# Nanobody side-chain swaps against an ABM domain-containing protein

The target is an ABM domain-containing protein from Pseudomonadota.

Target sequence: MFLLLAELNAAPSATREVENILKGLVEVARSESGNLAYAVHRQQESATAFVLYELYRDRAACNEHLASTPVQQALKRFEHLLAAPPRIVFCDTVAAAGVG

Starting nanobody, numbered sequentially along the chain: QVQLVESGGGLVQAGDSLRLACAASGIRFSTYSMGWFRQAPGKEREYIARISWDGGSTYYADSVKGRYTISRDNAKNTAYLQMNSLKPEDTANYYCAADPFEVDEDDEDLYRYWGQGTQVTVSS

All structures and outcomes here come from computation, and none has been measured.

## Candidate 1

How does the starting nanobody, the first parent, respond to R28Y, E102F and E105Y?

Result: Predicted affinity decreases sharply. In the parent, Arg28 hydrogen-bonds to target Glu79 and His80, Glu102 pairs its backbone with target Pro86 and Ile88, and Glu105 forms a salt bridge with target Arg59. Aromatic rings may fit these polar sites poorly, but the candidate cannot be placed reliably, so its contacts are unknown.

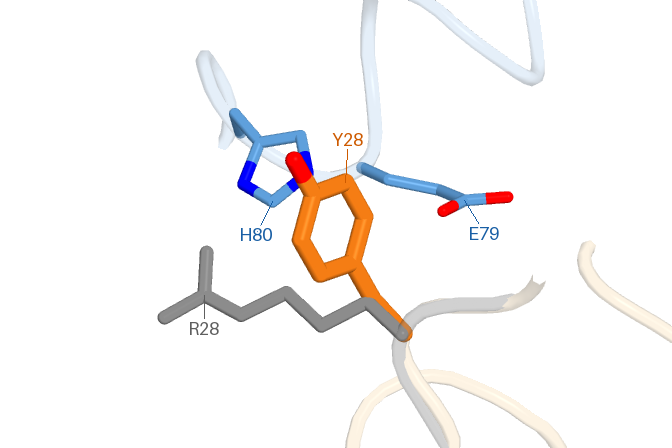
R28Y overlaid on the parent's pose near target Glu79 and His80, with the old side chain gray, the new one orange and target residues blue. These views use one predicted model apiece and draw its polar contacts as dashes; the text goes by what most predictions agree on, which may be fewer bonds.

## Candidate 2

What if R28Y comes with E102D and R112A instead?

Result: This set is predicted to be very damaging. Asp102 keeps its charge but shortens a side chain that lies against target Arg87, while Ala112 removes one that rests on target Gln72. No dependable pose emerges to separate these effects.

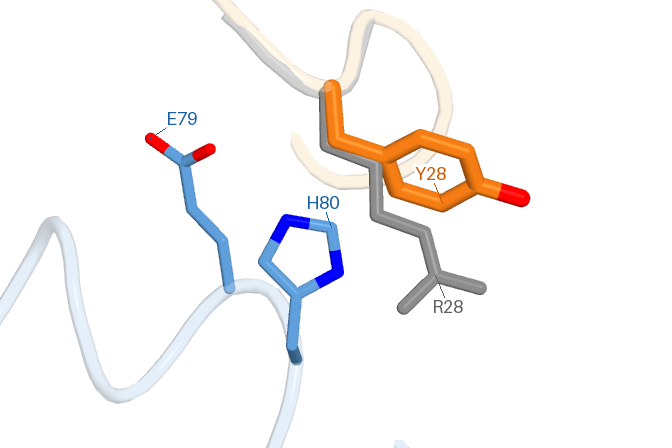
R28Y superimposed on the parent's pose, beside target Glu79 and His80.

## Candidate 3

What follows from R28L, D104P and D107N?

Result: The swaps are expected to reduce affinity greatly. The parent's Asp104 and Asp107 form salt bridges with target Arg87 and Arg59, respectively, and both lose their charge. Leucine also lacks the hydrogen-bonding groups of binder Arg28. Lost polar pairing is a plausible cause, though the new arrangement is uncertain.

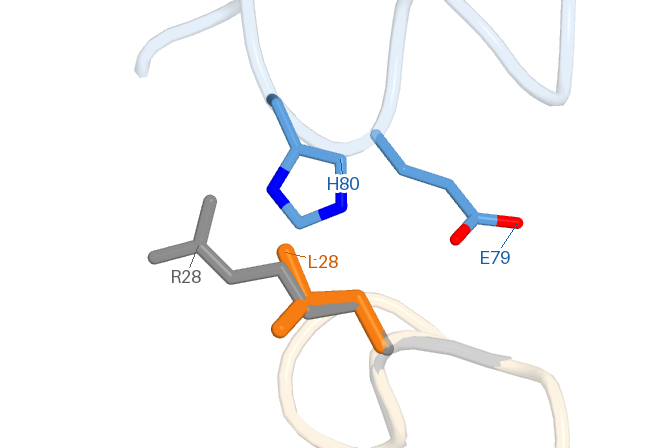
R28L laid onto the parent's pose, with target Glu79 and His80.

## Candidate 4

How do Y32I, W53T and R112A fare?

Result: They are predicted to impair binding severely. Binder Tyr32 hydrogen-bonds to target Glu79, and binder Trp53 covers target Ala84 and Pro85; neither smaller replacement holds a lasting contact. The nanobody adopts a different pose, with its Ala112 against target Pro70 and making a backbone hydrogen bond to target Gln73. The original side chains may together set its orientation.

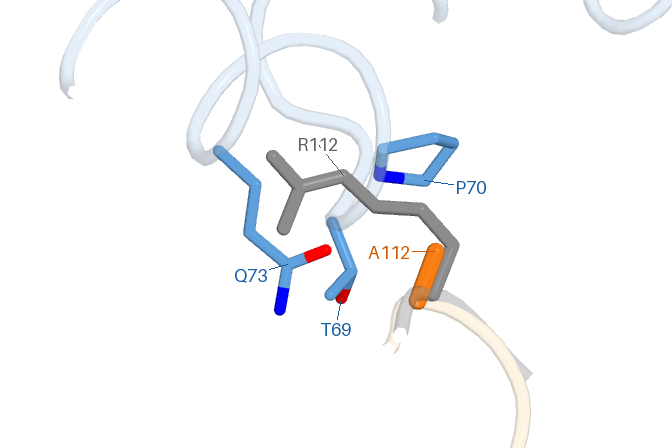
R112A near target Thr69, Pro70 and Gln73, with the parent laid onto the new pose.

## Candidate 5

What is the effect of Y32G, R112W and Y113K?

Result: Predicted affinity decreases steeply. Glycine removes the ring and hydroxyl that meet target Glu79, tryptophan replaces a flexible arginine beside target Gln72, and lysine adds positive charge where the parent grazes target Lys76. Any of these could hurt, but the complex is too uncertain to say which.

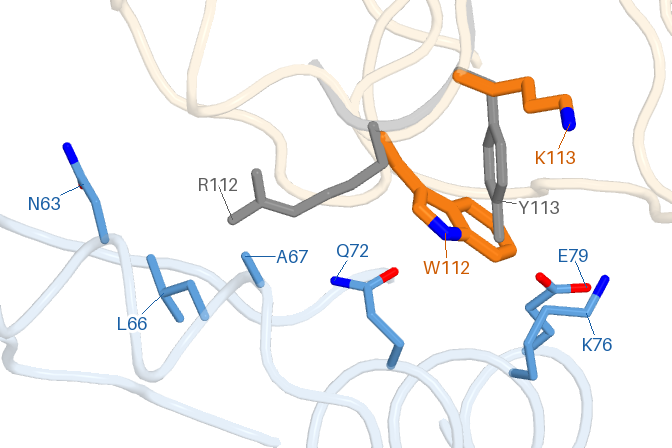
R112W and Y113K overlaid on the parent's pose, near target Gln72, Lys76 and Glu79.

## Candidate 6

What happens with T31W, W53Y and V103T?

Result: The combination is predicted to improve binding and becomes the parent. Where binder Thr31 only brushes the surface, Trp31 spreads over target Phe78, Glu79 and the nonpolar loop from Leu82 to Pro85. Binder Tyr53 still meets target Pro85, and Thr103 keeps the contact with target Ile88 while adding a hydrogen bond to its backbone. These gains apparently outweigh the loss of backbone hydrogen bonds from binder Gly26 and Arg28.

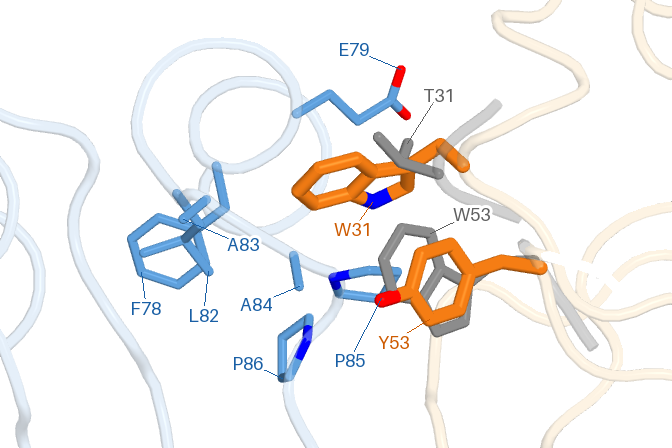
T31W and W53Y beside target Phe78, Glu79 and Leu82 through Pro86.

## Candidate 7

How does this parent take Y32D, F101W and R112I?

Result: The set is predicted to be deleterious. Trp101 additionally reaches target Leu66, and Ile112 touches target Leu75 but gives up a hydrogen bond to target Gln72. Asp32 replaces a hydrogen bond to target Glu79 with a nearby like charge, so repulsion may outweigh the added nonpolar contact.

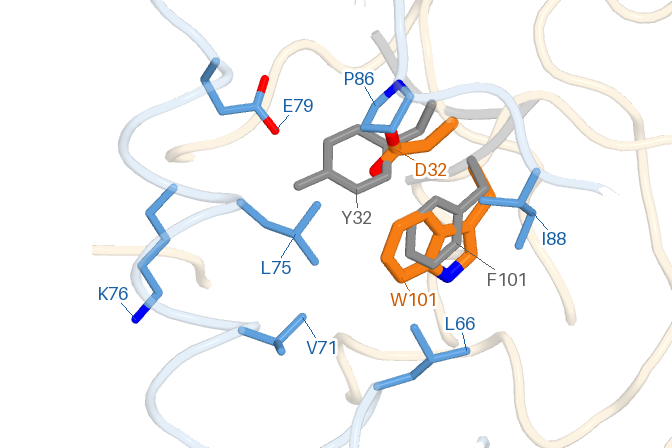
F101W and Y32D with target Leu66, Leu75, Glu79 and Ile88.

## Candidate 8

What do R28Y, F101Y and E102W do?

Result: A large reduction in affinity is expected. Tyr101 brings a hydroxyl to a ring that sits among nonpolar target Leu75, Pro86 and Ile88, while Trp102 trades charge for bulk beside target Arg87. Both look mismatched, though no trustworthy pose confirms it.

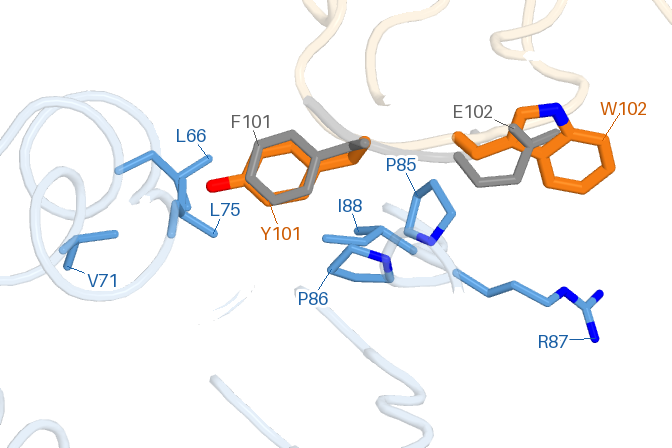
F101Y and E102W near target Leu75, Pro86, Arg87 and Ile88.

## Candidate 9

How do S33A, E105S and D109F compare with the parent?

Result: Predicted affinity increases, and all three swaps carry forward. Phe109 exchanges a hydrogen bond to target Asn63 for packing against the helical Asn63 and Ala67, plausibly burying more surface. Ser105 maintains contact with target Phe90, and Ala33 stays off the interface. No swap is tested alone, so credit is shared.

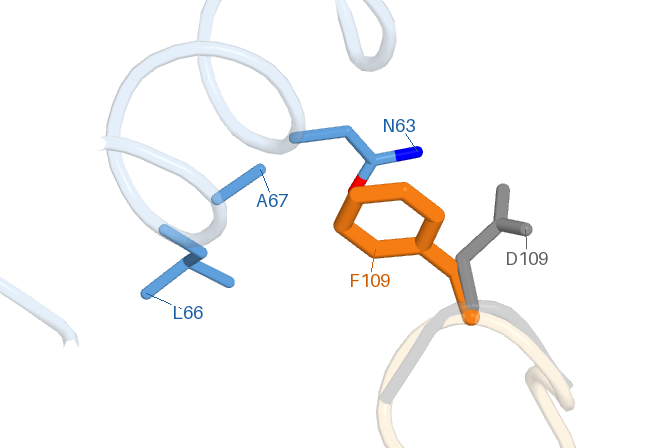
D109F beside target Asn63, Leu66 and Ala67.

## Candidate 10

What comes of R28T, D54N and D106N?

Result: The swaps are predicted to be neutral, and the parent stays. Thr28 loses arginine's hydrogen bond to the backbone of target Glu79, suggesting that this bond is dispensable here. Binder positions 54 and 106 have no persistent target contact before or after.

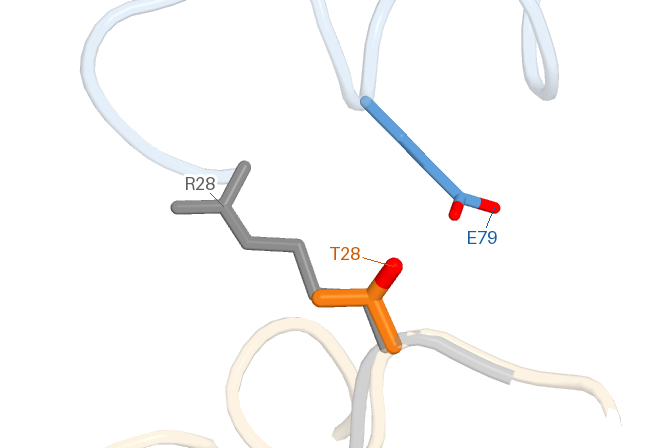
R28T next to target Glu79.

## Candidate 11

What if W31T and Y53W restore two starting residues, alongside S105D?

Result: This is predicted to be tolerated, without displacing the parent. Thr31 gives up the broad loop contact, but Trp53 regains target Ala84, backbone hydrogen bonds from binder Gly26 and Arg28 return, and Asp105 forms a salt bridge with target Arg59. These may compensate, so binder Trp31 appears replaceable in this setting.

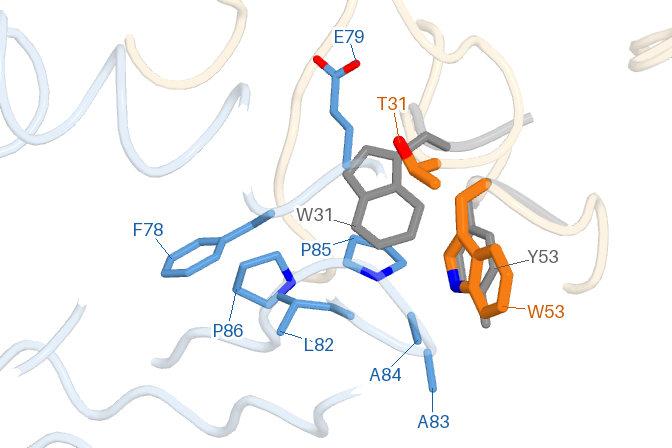
W31T and Y53W with target Glu79 and Leu82 through Pro86.

## Candidate 12

How do Y32W, Y53A and F101L affect the design?

Result: They are predicted to be strongly deleterious. Trp32 loses the hydrogen bond to target Glu79, Ala53 scarcely reaches target Pro85, and Leu101 keeps target Pro86 and Ile88 but lets go of Leu75. Thinning several contacts at once probably explains the drop.

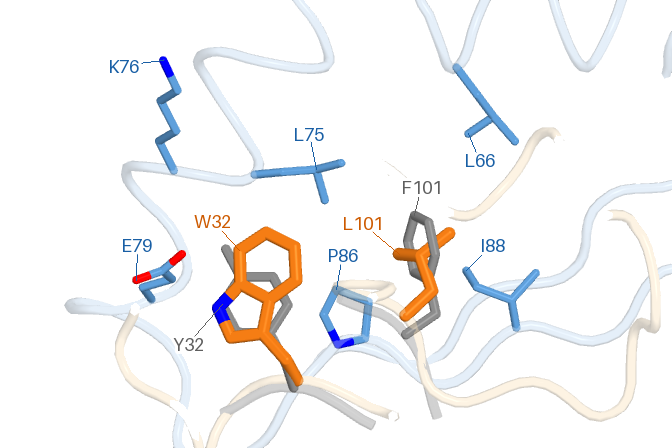
F101L and Y32W near target Leu75, Glu79, Pro86 and Ile88.

## Candidate 13

What about P100T, L110P and R112K?

Result: Binding is predicted to be badly impaired. Binder Leu110 lies on target Ile88 and Phe90, whereas proline meets neither and may distort the CDR3 loop. Lys112 retains the hydrogen bond to target Gln72 but not arginine's packing on Gln72 and Lys76. Binder position 100 remains peripheral.

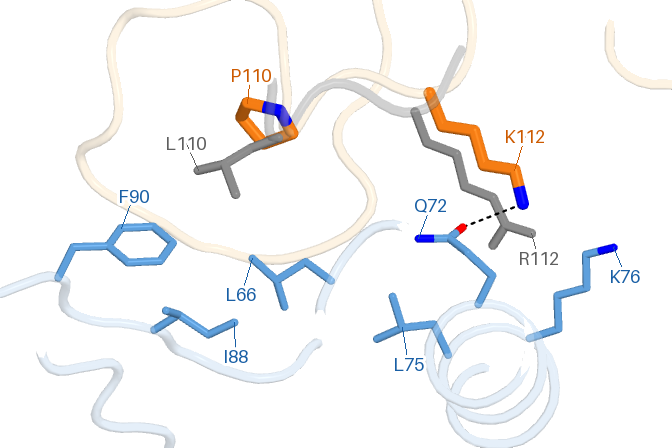
R112K and L110P with target Gln72, Lys76, Ile88 and Phe90.

## Candidate 14

Where do W31S, F109S and R112A lead?

Result: Predicted affinity falls far below the parent's. Small residues replace the large ones covering the target's Leu82 to Pro85 loop, Asn63 and Ala67, and Gln72 and Lys76. Too little packing may remain, although the candidate's placement is unresolved.

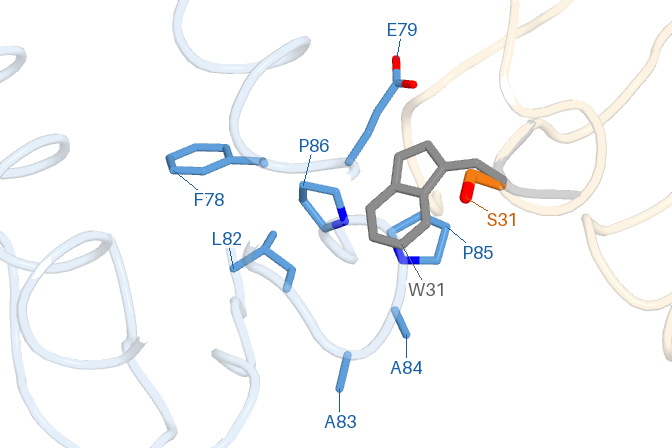
W31S overlaid on the parent's pose, by target Glu79 and Leu82 through Pro86.

## Candidate 15

How does the parent respond to Y53K, F101S and F109Y?

Result: These are predicted to be highly damaging. Ser101 removes the ring from target Leu75, Pro86 and Ile88, Lys53 puts charge where a ring meets target Pro85, and Tyr109 adds a hydroxyl. With no reliable pose, lost hydrophobic contact is only a likely explanation.

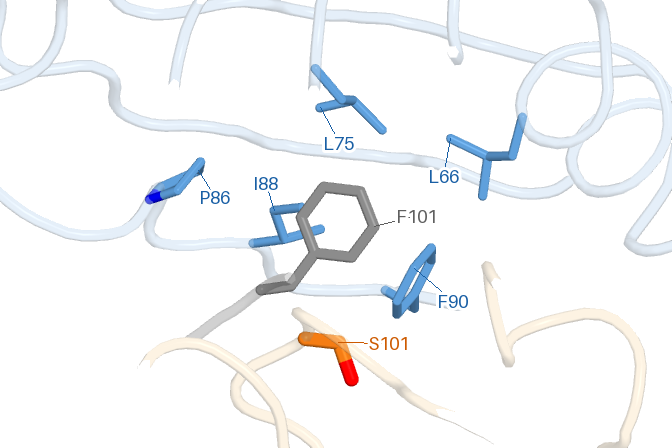
F101S among target Leu66, Leu75, Pro86, Ile88 and Phe90.

## Candidate 16

What if W31S and F109S are joined by R112Q?

Result: This is expected to reduce affinity. Ser31 leaves the target loop but hydrogen-bonds to the backbone of target Glu79, while Ser109 and Gln112 only skim the surface. The predicted loss is smaller than for candidate 14, which differs only at binder position 112, so glutamine seems to serve better than alanine there.

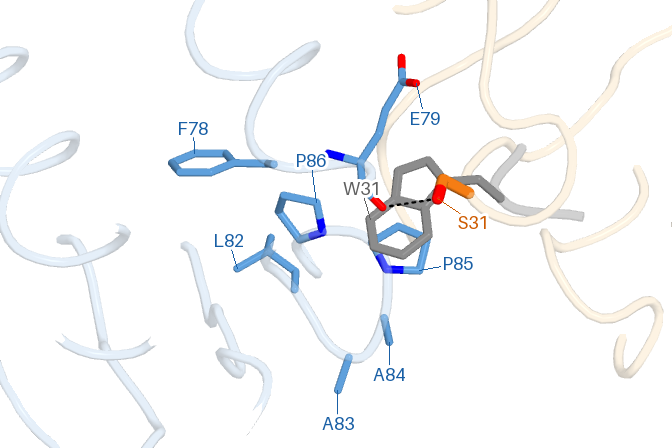
W31S beside target Phe78, Glu79 and Leu82 through Pro86.

## Candidate 17

What do Y53M, F109S and R112N bring?

Result: Predicted affinity decreases greatly. Met53 and Asn112 make only glancing contact, and Ser109 has no stable partner. The nanobody shifts, and its unchanged Glu102 loses backbone pairing with target Pro86 and contact with target Arg87. The larger side chains may help hold that pairing in place.

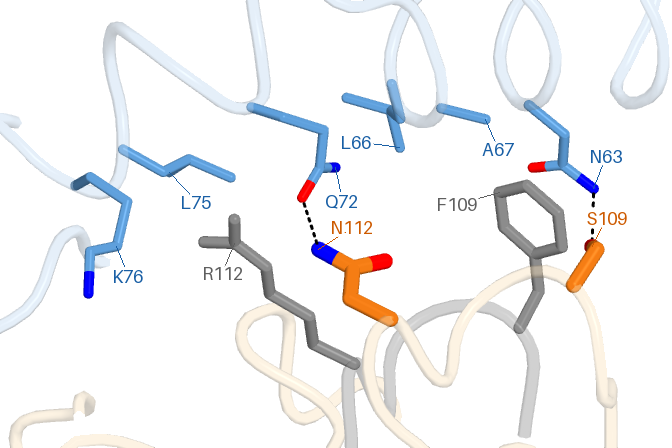
R112N and F109S near target Asn63, Ala67, Gln72 and Leu75.

## Candidate 18

How do G56R, D99I and D106N fare?

Result: The set is predicted to be beneficial and is kept. None of these positions steadily touches the target, before or after. Binder Phe101 exchanges target Leu75 for Phe90, while binder Thr103 and Leu110 lose packing on target Ile88. CDR3 may settle differently, but the contacts do not explain the gain.

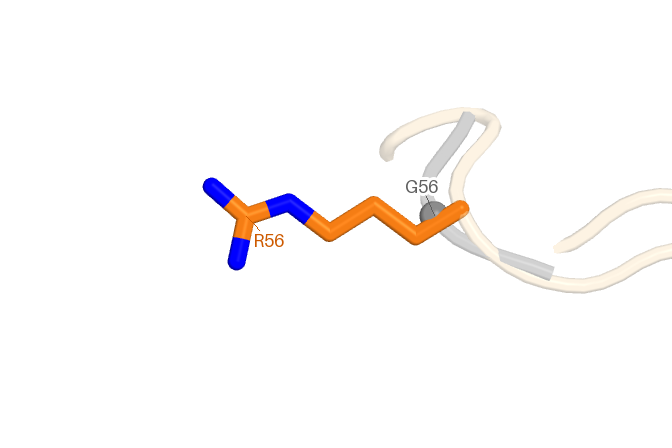
G56R, with no target residue near enough to be drawn.

## What the predictions favor

Candidate 18, which also carries the swaps of candidates 6 and 9, is the best design. Its interface is confidently modelled, and its predicted binding is far better than the starting nanobody's.

Final sequence: QVQLVESGGGLVQAGDSLRLACAASGIRFSWYAMGWFRQAPGKEREYIARISYDGRSTYYADSVKGRYTISRDNAKNTAYLQMNSLKPEDTANYYCAAIPFETDSNDEFLYRYWGQGTQVTVSS

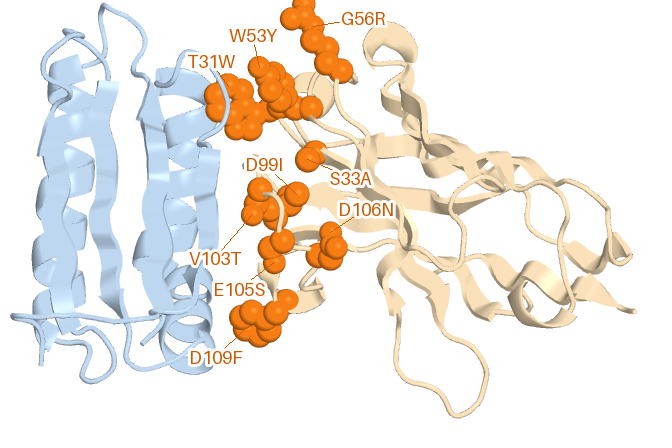
The final complex, with the target pale blue, the binder pale orange and side chains that differ from the start as orange spheres.

Along the target's Pro86 to Phe90 stretch, the predictions favor hydrophobic binder Phe101 and Leu110, with Glu102 and Thr103 hydrogen-bonding to the target backbone. Over the preceding loop, they favor aromatic residues at binder position 53 and, less strictly, 31. Against the helices, they favor binder Tyr32 as a hydrogen-bond donor to target Glu79, acidic Asp107 opposite target Arg59, the Phe109 ring on target Asn63 and Ala67, and long, polar Arg112 reaching target Gln72.

Binder position 28 appears to tolerate threonine, and 105 serine or aspartate. The predictions disfavor negative charge beside target Glu79, polar replacements for binder Phe101, proline at binder position 110, and shrinking several large interface side chains together. Because every candidate combines swaps, these preferences for single positions remain inferences.